# Redesigning an antibody against a cold-shock protein

A phenylalanine in a loop of the target, a cold-shock protein from Gammaproteobacteria, meets both chains of the starting antibody Fv. All structures and outcomes here are computed predictions rather than laboratory measurements.

Target: MPVYKDGFSLSSVEFAFKDWHLYFLSGFIIMSNTLTGTVKWFNESKGFGFIAQENGPDVFAHFSAIKGDGFRTLAEGERVEFKLTTGQKGPQAEEIVKL

Starting design: VH: DVQLQESGPSLVKPSQTLSLTCSVTGDSVTSEYWSWIRKFPGNRLEYMGYVDKNGIAKYNPSLKSRISITRDTSKNQYYLDLNSVTTEDTATYYCANNGLTYWGQGTLVTVSA VL: DIVLTQSPATLSVTPGNSVSLSCRASQSIYKDLHWYQQKSHESPRLLIKYANQLLSGIPSRFSGSGSGTDFTLSINSVETEDFGMYFCQQNGLFPLTFGGGTKLEIK

A model of the two together, with the target as the first chain:
């Protein structure tokens, strides 16, 4: 997903610009393996919950995967970034960062 | 630098409500989770609860329905109300940030007839 | 609730000697364990976060280790300013909980 004050306003369809110029001006912006989602619910007493994706199944979130300082909790409706992996019972989030 | 300072009465009678204020400087009360902790005589510490960035509070079940944590964003303060106190609520009360990195100086509240 | 058991309750030491303080959790808390020092009439002071991360400004004679359920705070060559209470605190599951403390006192 594009980012941006400059935005990821440079879409893949900027063919009106010269290819080397577009490539140079955008830098080597590499798509991250990081996904975004919205916290569906999180039980902070048990230390787990689920993140809803825009397209795809809900992703399991364990408190030990939450990055950053402070209490290991997520709020319902909170936007997060995470790396998708496969856990024993389905999709699981790692390196969860609050947005 | 984040700074927190507790204020309120030092003496409260049994069955009354203990009410404390934490004044926050160096950060917005809306940008962080904010906590209350108390230390009993005998050095036992108890985490009481927090108010989150959206003003939603979460409480230690040990306090049942006696506790309320609220905030006033215009004053950059957050509050502790503890209802129906007994002498067992005598403690030094601290406010602290998320992560418990910055603590107030603490205020001793004695519950006595 | 996660119970943190600190031992010993009191530790008497001659300055210059080294000590280790124990904190045991009732279930795995991974590395979500912090260590605090509290001197008389002062607020708790965070020394080590996430089991082994020494905070800026804390003397290098302090160190932390462990993960899961068993954690240790070590003080290499105790100085007179180190005497006071030490608490561990778990930061992973709500409610957050503290250990009962270890009093470090002069022998």

Antibody residues are marked VH or VL and numbered sequentially along each chain; unmarked residues, such as that phenylalanine, Phe71, are the target's. Each candidate is built on the running best and compared with it, and its substitutions carry forward only if it takes over.

## VH Ala33 and Lys56, VL Val29 and Glu53

What follows from alanine in place of VH Tyr33, lysine in place of VH Ile56, valine in place of VL Ile29 and glutamate in place of VL Gln53? The tyrosine rests on Thr73, VL Ile29 grazes Phe63, and the others make no lasting contact.

The set is predicted to destabilize the complex. The Thr73 contact disappears, as do VL Asp32's packing against Arg72 and VL Tyr50's hydrogen bond to Gly70. No single substitution can be blamed.

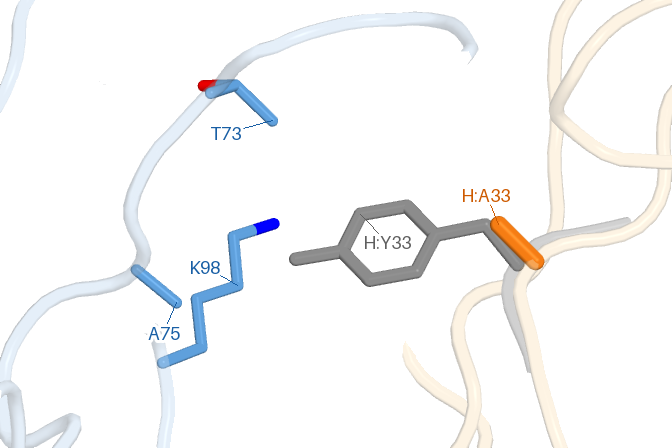
Alanine in place of VH Tyr33 near Thr73 and Ala75, with the old side chain gray, the new one orange and target residues blue. The close-ups each come from a single predicted structure, whose polar contacts are dashed; the description keeps to bonds found in a majority of the models.

## VH Ser99

VH Gly99 brushes Gly70 and Phe71. What does serine in its place do?

It is predicted to be neutral, and the running best stands. Serine lies against Asp69, while VL Tyr50 trades its hydrogen bond to Gly70 for one to Arg72, perhaps an even exchange.

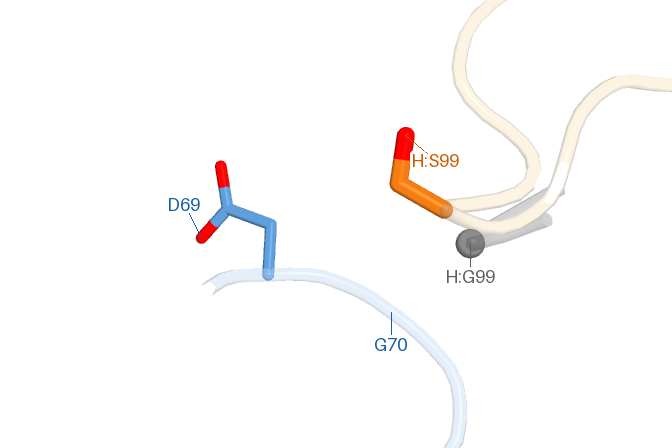
Serine in place of VH Gly99, beside Asp69 and Gly70.

## VH Val98, VL Thr96

VH Asn98 sits against Gly70 and hydrogen-bonds to the Phe71 backbone, while VL Leu96 presses on Phe71. How does a candidate fare with valine in place of the asparagine and threonine in place of the leucine?

It is expected to be a much weaker binder, and no reliable binding arrangement emerges. Valine's side chain cannot hydrogen-bond and threonine offers less hydrophobic surface, so both may loosen the hold on Phe71.

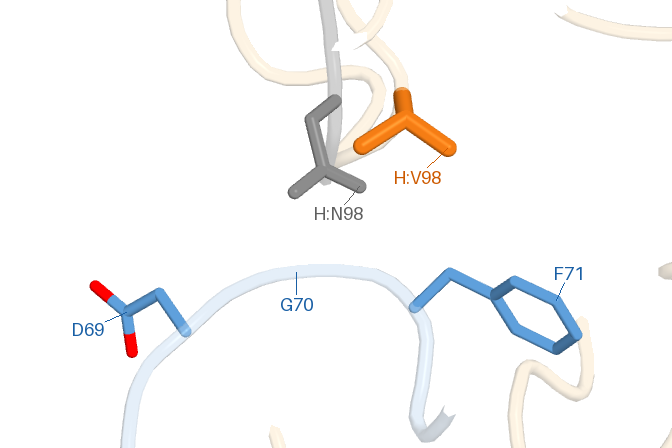
Valine in place of VH Asn98, overlaid on the earlier pose near Asp69, Gly70 and Phe71.

## VL Glu30 and Ala92

What about glutamate in place of VL Tyr30, which covers His62, Phe63 and Ser64, with alanine in place of VL Gly92, which skims Phe63, Phe71 and Arg72?

This pair is predicted to be harmful. Glutamate misses His62, and although alanine meets Phe63, VL Tyr50 and VL Asn91 lose their hydrogen bonds to Gly70. The missing ring or a nudge from the added methyl could be responsible.

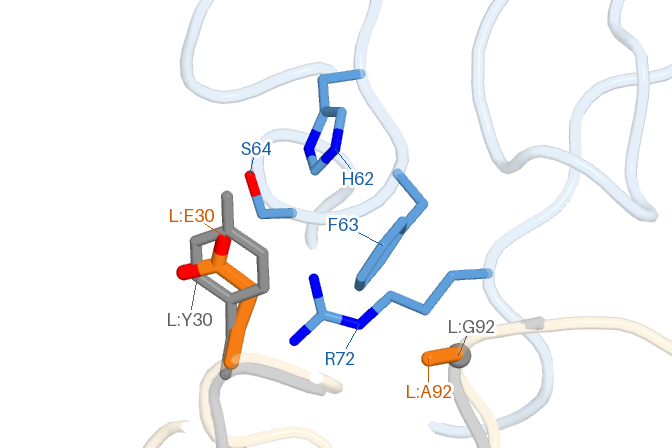
Glutamate in place of VL Tyr30 and alanine in place of VL Gly92, with His62, Phe63, Ser64 and Arg72.

## VL Asn30 and Gly93

VL Leu93 lies against Lys46 and Phe63, the latter shared with VL Tyr30. What happens with asparagine in place of VL Tyr30 and glycine in place of VL Leu93?

The candidate is predicted to destabilize the complex severely, leaving its placement uncertain. Shrinking both side chains probably strips Phe63 of nonpolar cover.

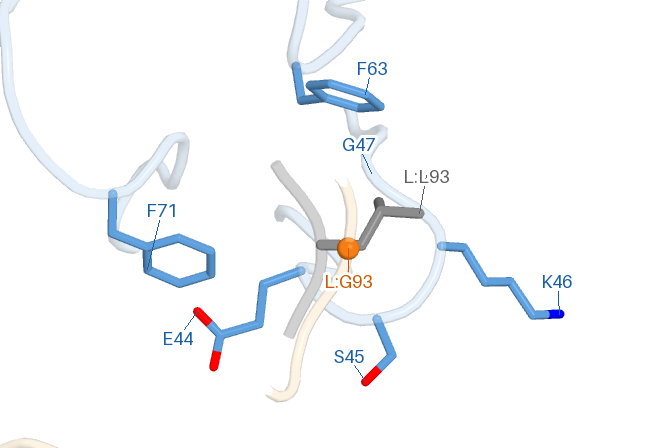
Glycine in place of VL Leu93, superimposed on the earlier pose near Lys46 and Phe63.

## VL Val30, Glu93, Ile94 and Tyr96

Take valine in place of VL Tyr30, glutamate in place of VL Leu93, isoleucine in place of VL Phe94 and tyrosine in place of VL Leu96. The first two originals touch Phe63 and the last two Phe71; VL Phe94 also hydrogen-bonds to Glu44 and Ser45 through its backbone. What is the effect?

It is predicted to be strongly deleterious, with no dependable pose. Reshaping the surfaces facing both phenylalanines plausibly spoils the fit.

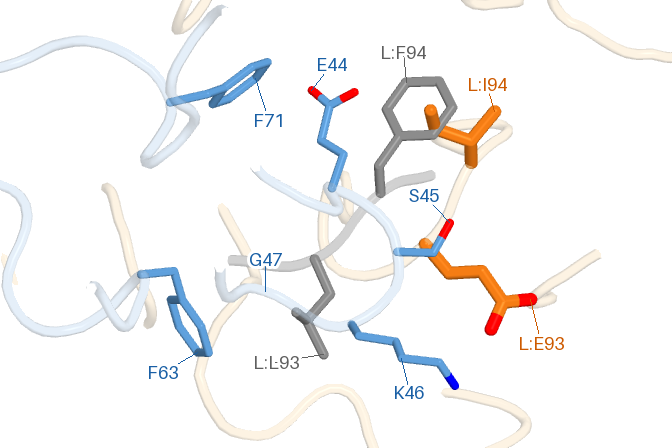
Isoleucine in place of VL Phe94 and glutamate in place of VL Leu93, with Glu44, Lys46, Phe63 and Phe71.

## VH Arg56 and Ser99, VL Phe32 and Ser91

VL Asp32 forms a salt bridge with Arg72, VL Asn91 hydrogen-bonds to the Gly70 backbone, and VH Ile56 and VH Gly99 touch little. What comes of phenylalanine in place of VL Asp32, serine in place of both VL Asn91 and VH Gly99, and arginine in place of VH Ile56?

This candidate is expected to be a stronger binder and becomes the running best. VL Phe32 spans Phe63, Ser64 and Arg72, VL Ser91 bonds backbone to backbone with Arg72, and the VH substitutions make only light contact. Broader packing may outweigh the lost salt bridge, though the credit cannot be divided.

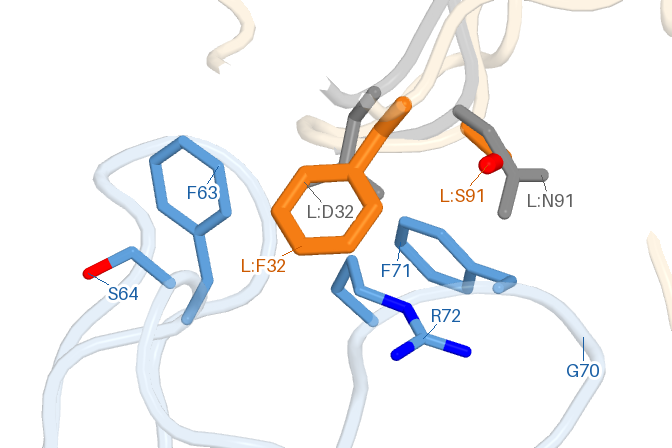
Phenylalanine in place of VL Asp32 and serine in place of VL Asn91, with Phe63, Ser64, Gly70 and Arg72.

## VH Arg53 and Ser58

VH Lys53 just reaches Glu78, and VH Lys58 forms a salt bridge with Glu44. How do arginine in place of the first and serine in place of the second compare?

Together they are predicted to stabilize the complex, and both join the running best. Arginine forms a salt bridge with Glu78, perhaps helped by its broad charged tip, while serine hydrogen-bonds to Glu44. Both acids thus have partners.

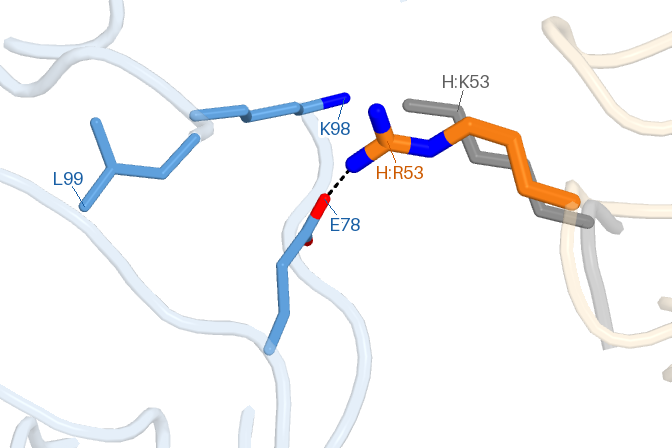
Arginine in place of VH Lys53, near Glu78, Lys98 and Leu99.

## VH Lys53, Leu56 and Phe58, VL Ala91

Consider lysine in place of VH Arg53, leucine in place of VH Arg56, phenylalanine in place of VH Ser58 and alanine in place of VL Ser91. The originals bond to Glu78, the Glu76 backbone, Glu44 and the Arg72 backbone, respectively. What results?

The combination is predicted to be very harmful. The Glu78 and Arg72 links survive, but leucine makes no lasting contact, and Glu44 loses its hydrogen bonds from VH positions 50 and 58. Setting a nonpolar ring against that carboxylate is a likely cost.

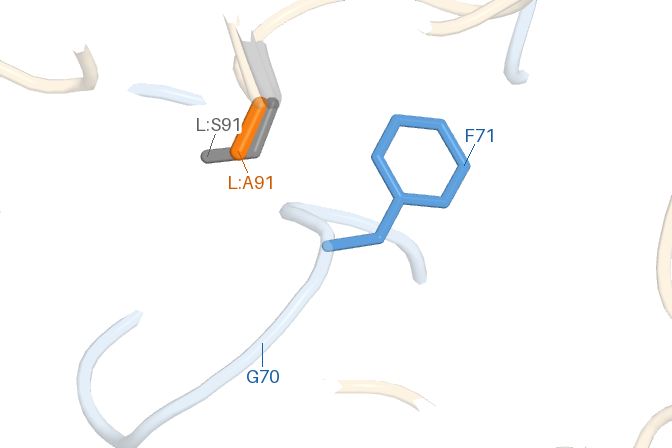
Alanine in place of VL Ser91, beside Gly70 and Phe71.

## VL Leu30, Leu32, Ile91 and Leu94

What if leucine stands in place of VL Tyr30, VL Phe32 and VL Phe94, with isoleucine in place of VL Ser91? The first two rings share Phe63 and Ser64, the third meets Glu44 and Phe71, and the serine bonds to Arg72.

A much weaker binder is expected. VL Leu30 keeps only Ser64, VL Leu32 loses Ser64, and VL Leu94 drops the Ser45 hydrogen bond. New contacts, including isoleucine's with Phe71, apparently cannot make up for the flat rings.

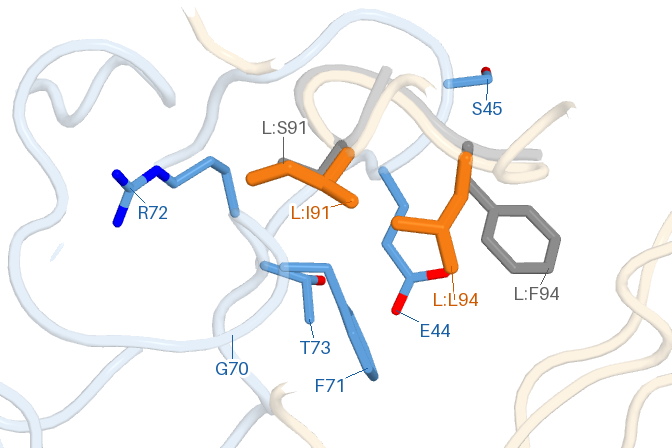
Leucine in place of VL Phe94 and isoleucine in place of VL Ser91, with Glu44, Ser45, Phe71 and Arg72.

## VH Leu33

VH Tyr33 rests on Thr73. What does leucine in its place bring?

The substitution is predicted to be beneficial and enters the running best. Yet leucine only grazes Phe71 and Thr73, and VL Tyr50 loses its hydrogen bond to Gly68. The contacts do not explain the gain.

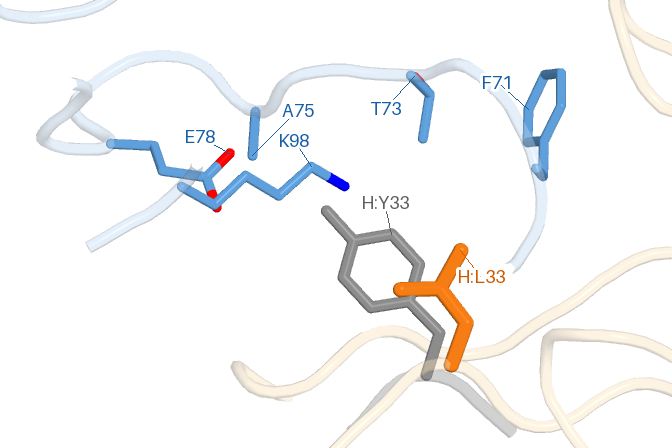
Leucine in place of VH Tyr33, near Phe71, Thr73 and Ala75.

## VH Asn56, VL Ser93

VH Arg56 now brushes Ala75 and Glu76, and VL Leu93 still lies against Lys46 and Phe63. How do asparagine in place of the arginine and serine in place of the leucine fare?

They are predicted to be highly deleterious, and no trustworthy pose results. The leucine has more contact to lose, making it the likelier cause, although the pair is not separated.

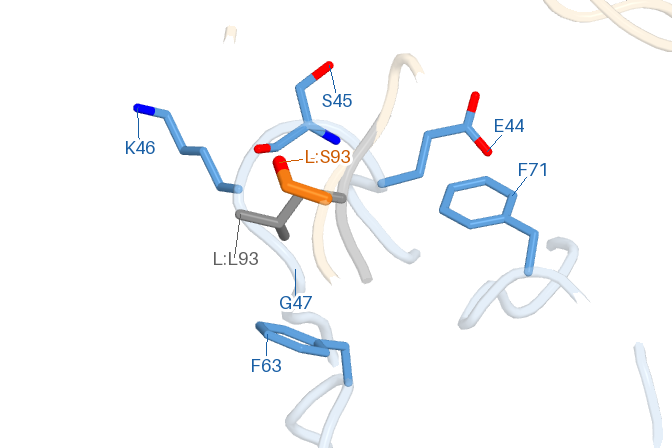
Serine in place of VL Leu93, overlaid on the earlier pose near Lys46 and Phe63.

## VL Tyr93

How does tyrosine in place of VL Leu93 suit the spot beside Lys46 and Phe63?

On its own, it is predicted to destabilize the complex greatly, with no settled binding arrangement. A long, rigid ring probably fits poorly where a compact, branched side chain sat.

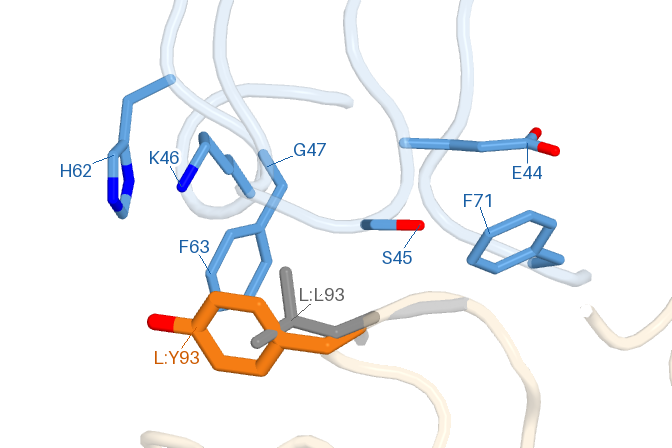
Tyrosine in place of VL Leu93, superimposed on the earlier pose near Lys46, His62 and Phe63.

## VH Asp58

VH Ser58 hydrogen-bonds to Glu44. What changes with aspartate in its place?

This substitution is predicted to be very harmful, even though VL Tyr50 gains contact with Arg72. Aspartate puts a negative charge close to Glu44, so repulsion likely replaces the hydrogen bond.

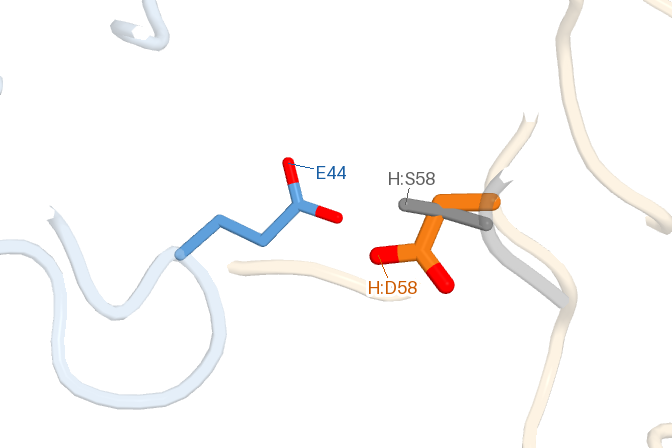
Aspartate in place of VH Ser58, next to Glu44.

## VL Trp91 and Tyr94

VL Ser91 bonds to the Arg72 backbone, and VL Phe94 contacts Glu44, Ser45 and Phe71. What do tryptophan in place of the serine and tyrosine in place of the phenylalanine produce?

The candidate is expected to be a far weaker binder. Tryptophan leans on Gly70 without the Arg72 bond, tyrosine loses the Ser45 bond, and contacts with Ser64 and Lys46 lapse elsewhere. The added bulk may shift the whole interface.

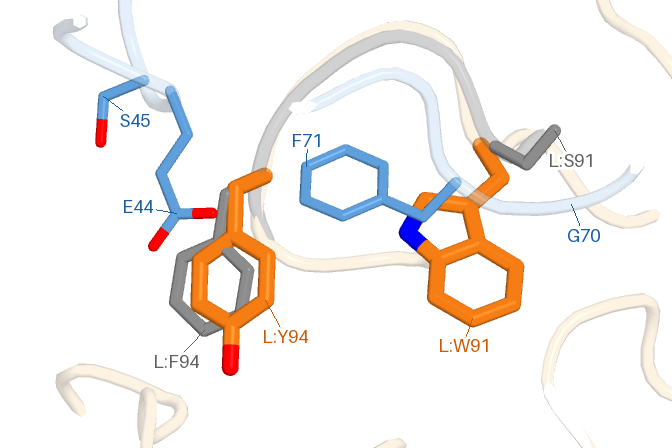
Tyrosine in place of VL Phe94 and tryptophan in place of VL Ser91, with Glu44, Ser45, Gly70 and Phe71.

## VL Arg91

What about arginine alone in place of VL Ser91, the backbone partner of Arg72?

It is predicted to be strongly deleterious, and the antibody cannot be placed with confidence. A long side chain may lack room so near the target's backbone, and its charge could repel Arg72.

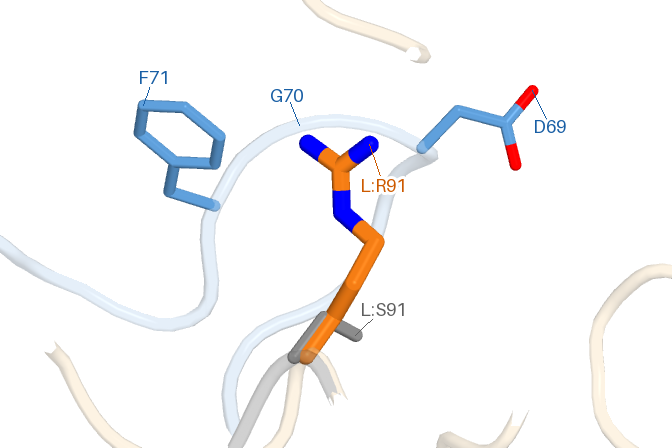
Arginine in place of VL Ser91, overlaid on the earlier pose near Asp69, Gly70 and Phe71.

## VL Met91, Gln92, Trp93 and Ile94

This stretch of CDR-L3 runs past Arg72, Phe63, Lys46, Phe71 and Glu44. How does it respond to methionine in place of VL Ser91, glutamine in place of VL Gly92, tryptophan in place of VL Leu93 and isoleucine in place of VL Phe94?

The set is predicted to destabilize the complex sharply, giving no credible pose. Crowding is plausible, given the separate results for VL Arg91 and VL Tyr93.

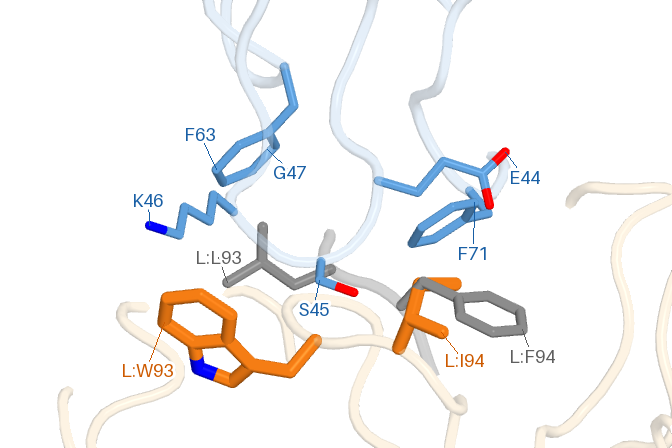
Isoleucine in place of VL Phe94 and tryptophan in place of VL Leu93, with Glu44, Lys46, Phe63 and Phe71.

## VL Trp32, Asn91, Leu92 and Ala93

What follows from tryptophan in place of VL Phe32, asparagine in place of VL Ser91, leucine in place of VL Gly92 and alanine in place of VL Leu93? The originals cluster around Phe63 and Arg72.

A much weaker binder is expected, with its position unresolved. The starting design accommodates VL Asn91, so extra bulk at VL positions 32 and 92 or the lost leucine seems the more probable cause.

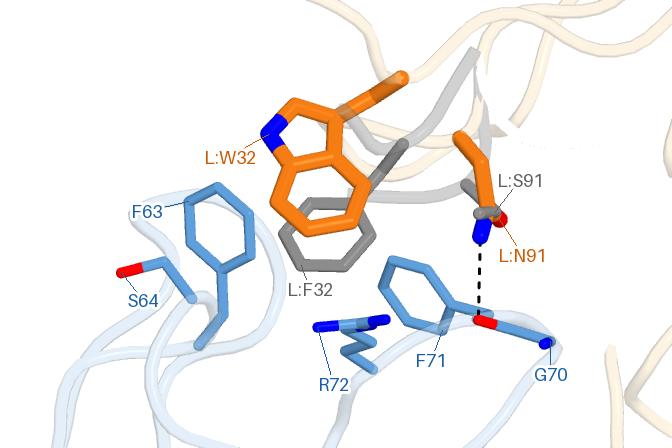
Tryptophan in place of VL Phe32 and asparagine in place of VL Ser91, with Phe63, Ser64, Phe71 and Arg72.

## What the target wants

The best design overall is the candidate that introduces VH Leu33. It also carries VH Arg53, Arg56, Ser58 and Ser99, and VL Phe32 and Ser91. It is expected to be a much stronger binder than the start, and its interface is modelled with confidence.

Final design: VH: DVQLQESGPSLVKPSQTLSLTCSVTGDSVTSELWSWIRKFPGNRLEYMGYVDRNGRASYNPSLKSRISITRDTSKNQYYLDLNSVTTEDTATYYCANNSLTYWGQGTLVTVSA VL: DIVLTQSPATLSVTPGNSVSLSCRASQSIYKFLHWYQQKSHESPRLLIKYANQLLSGIPSRFSGSGSGTDFTLSINSVETEDFGMYFCQQSGLFPLTFGGGTKLEIK

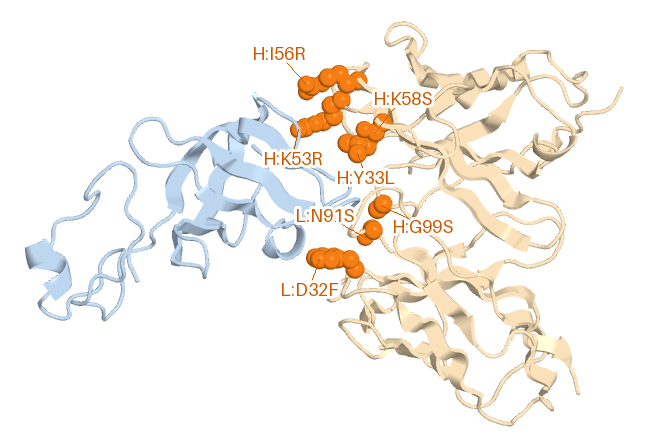
The whole final complex, with the target pale blue, the binder pale orange and side chains that differ from the start as orange spheres.

The predictions favor nonpolar cover for the target's two interface phenylalanines. Phe71 is met by VH Tyr50, VL Phe94 and VL Leu96, with VH Asn98 hydrogen-bonding to its backbone. Phe63 is met by the rings of VL Tyr30 and VL Phe32 and by VL Leu93, where every candidate with a replacement, larger or smaller, fares far worse.

Along the loop from Asp69 to Arg72, the predictions favor hydrogen bonding from VL Tyr50, a small serine at VL position 91 and glycine at VL position 92. Glu44 appears to suit hydroxyl partners at VH positions 50 and 58, and Glu78 an arginine at VH position 53. Leucine is preferred to tyrosine at VH position 33, for reasons that remain unclear.

They weigh against a negative charge beside Glu44, bulk at VL position 91, and losing the rings at VL positions 30, 32 and 94, although those rings are only ever replaced alongside other substitutions.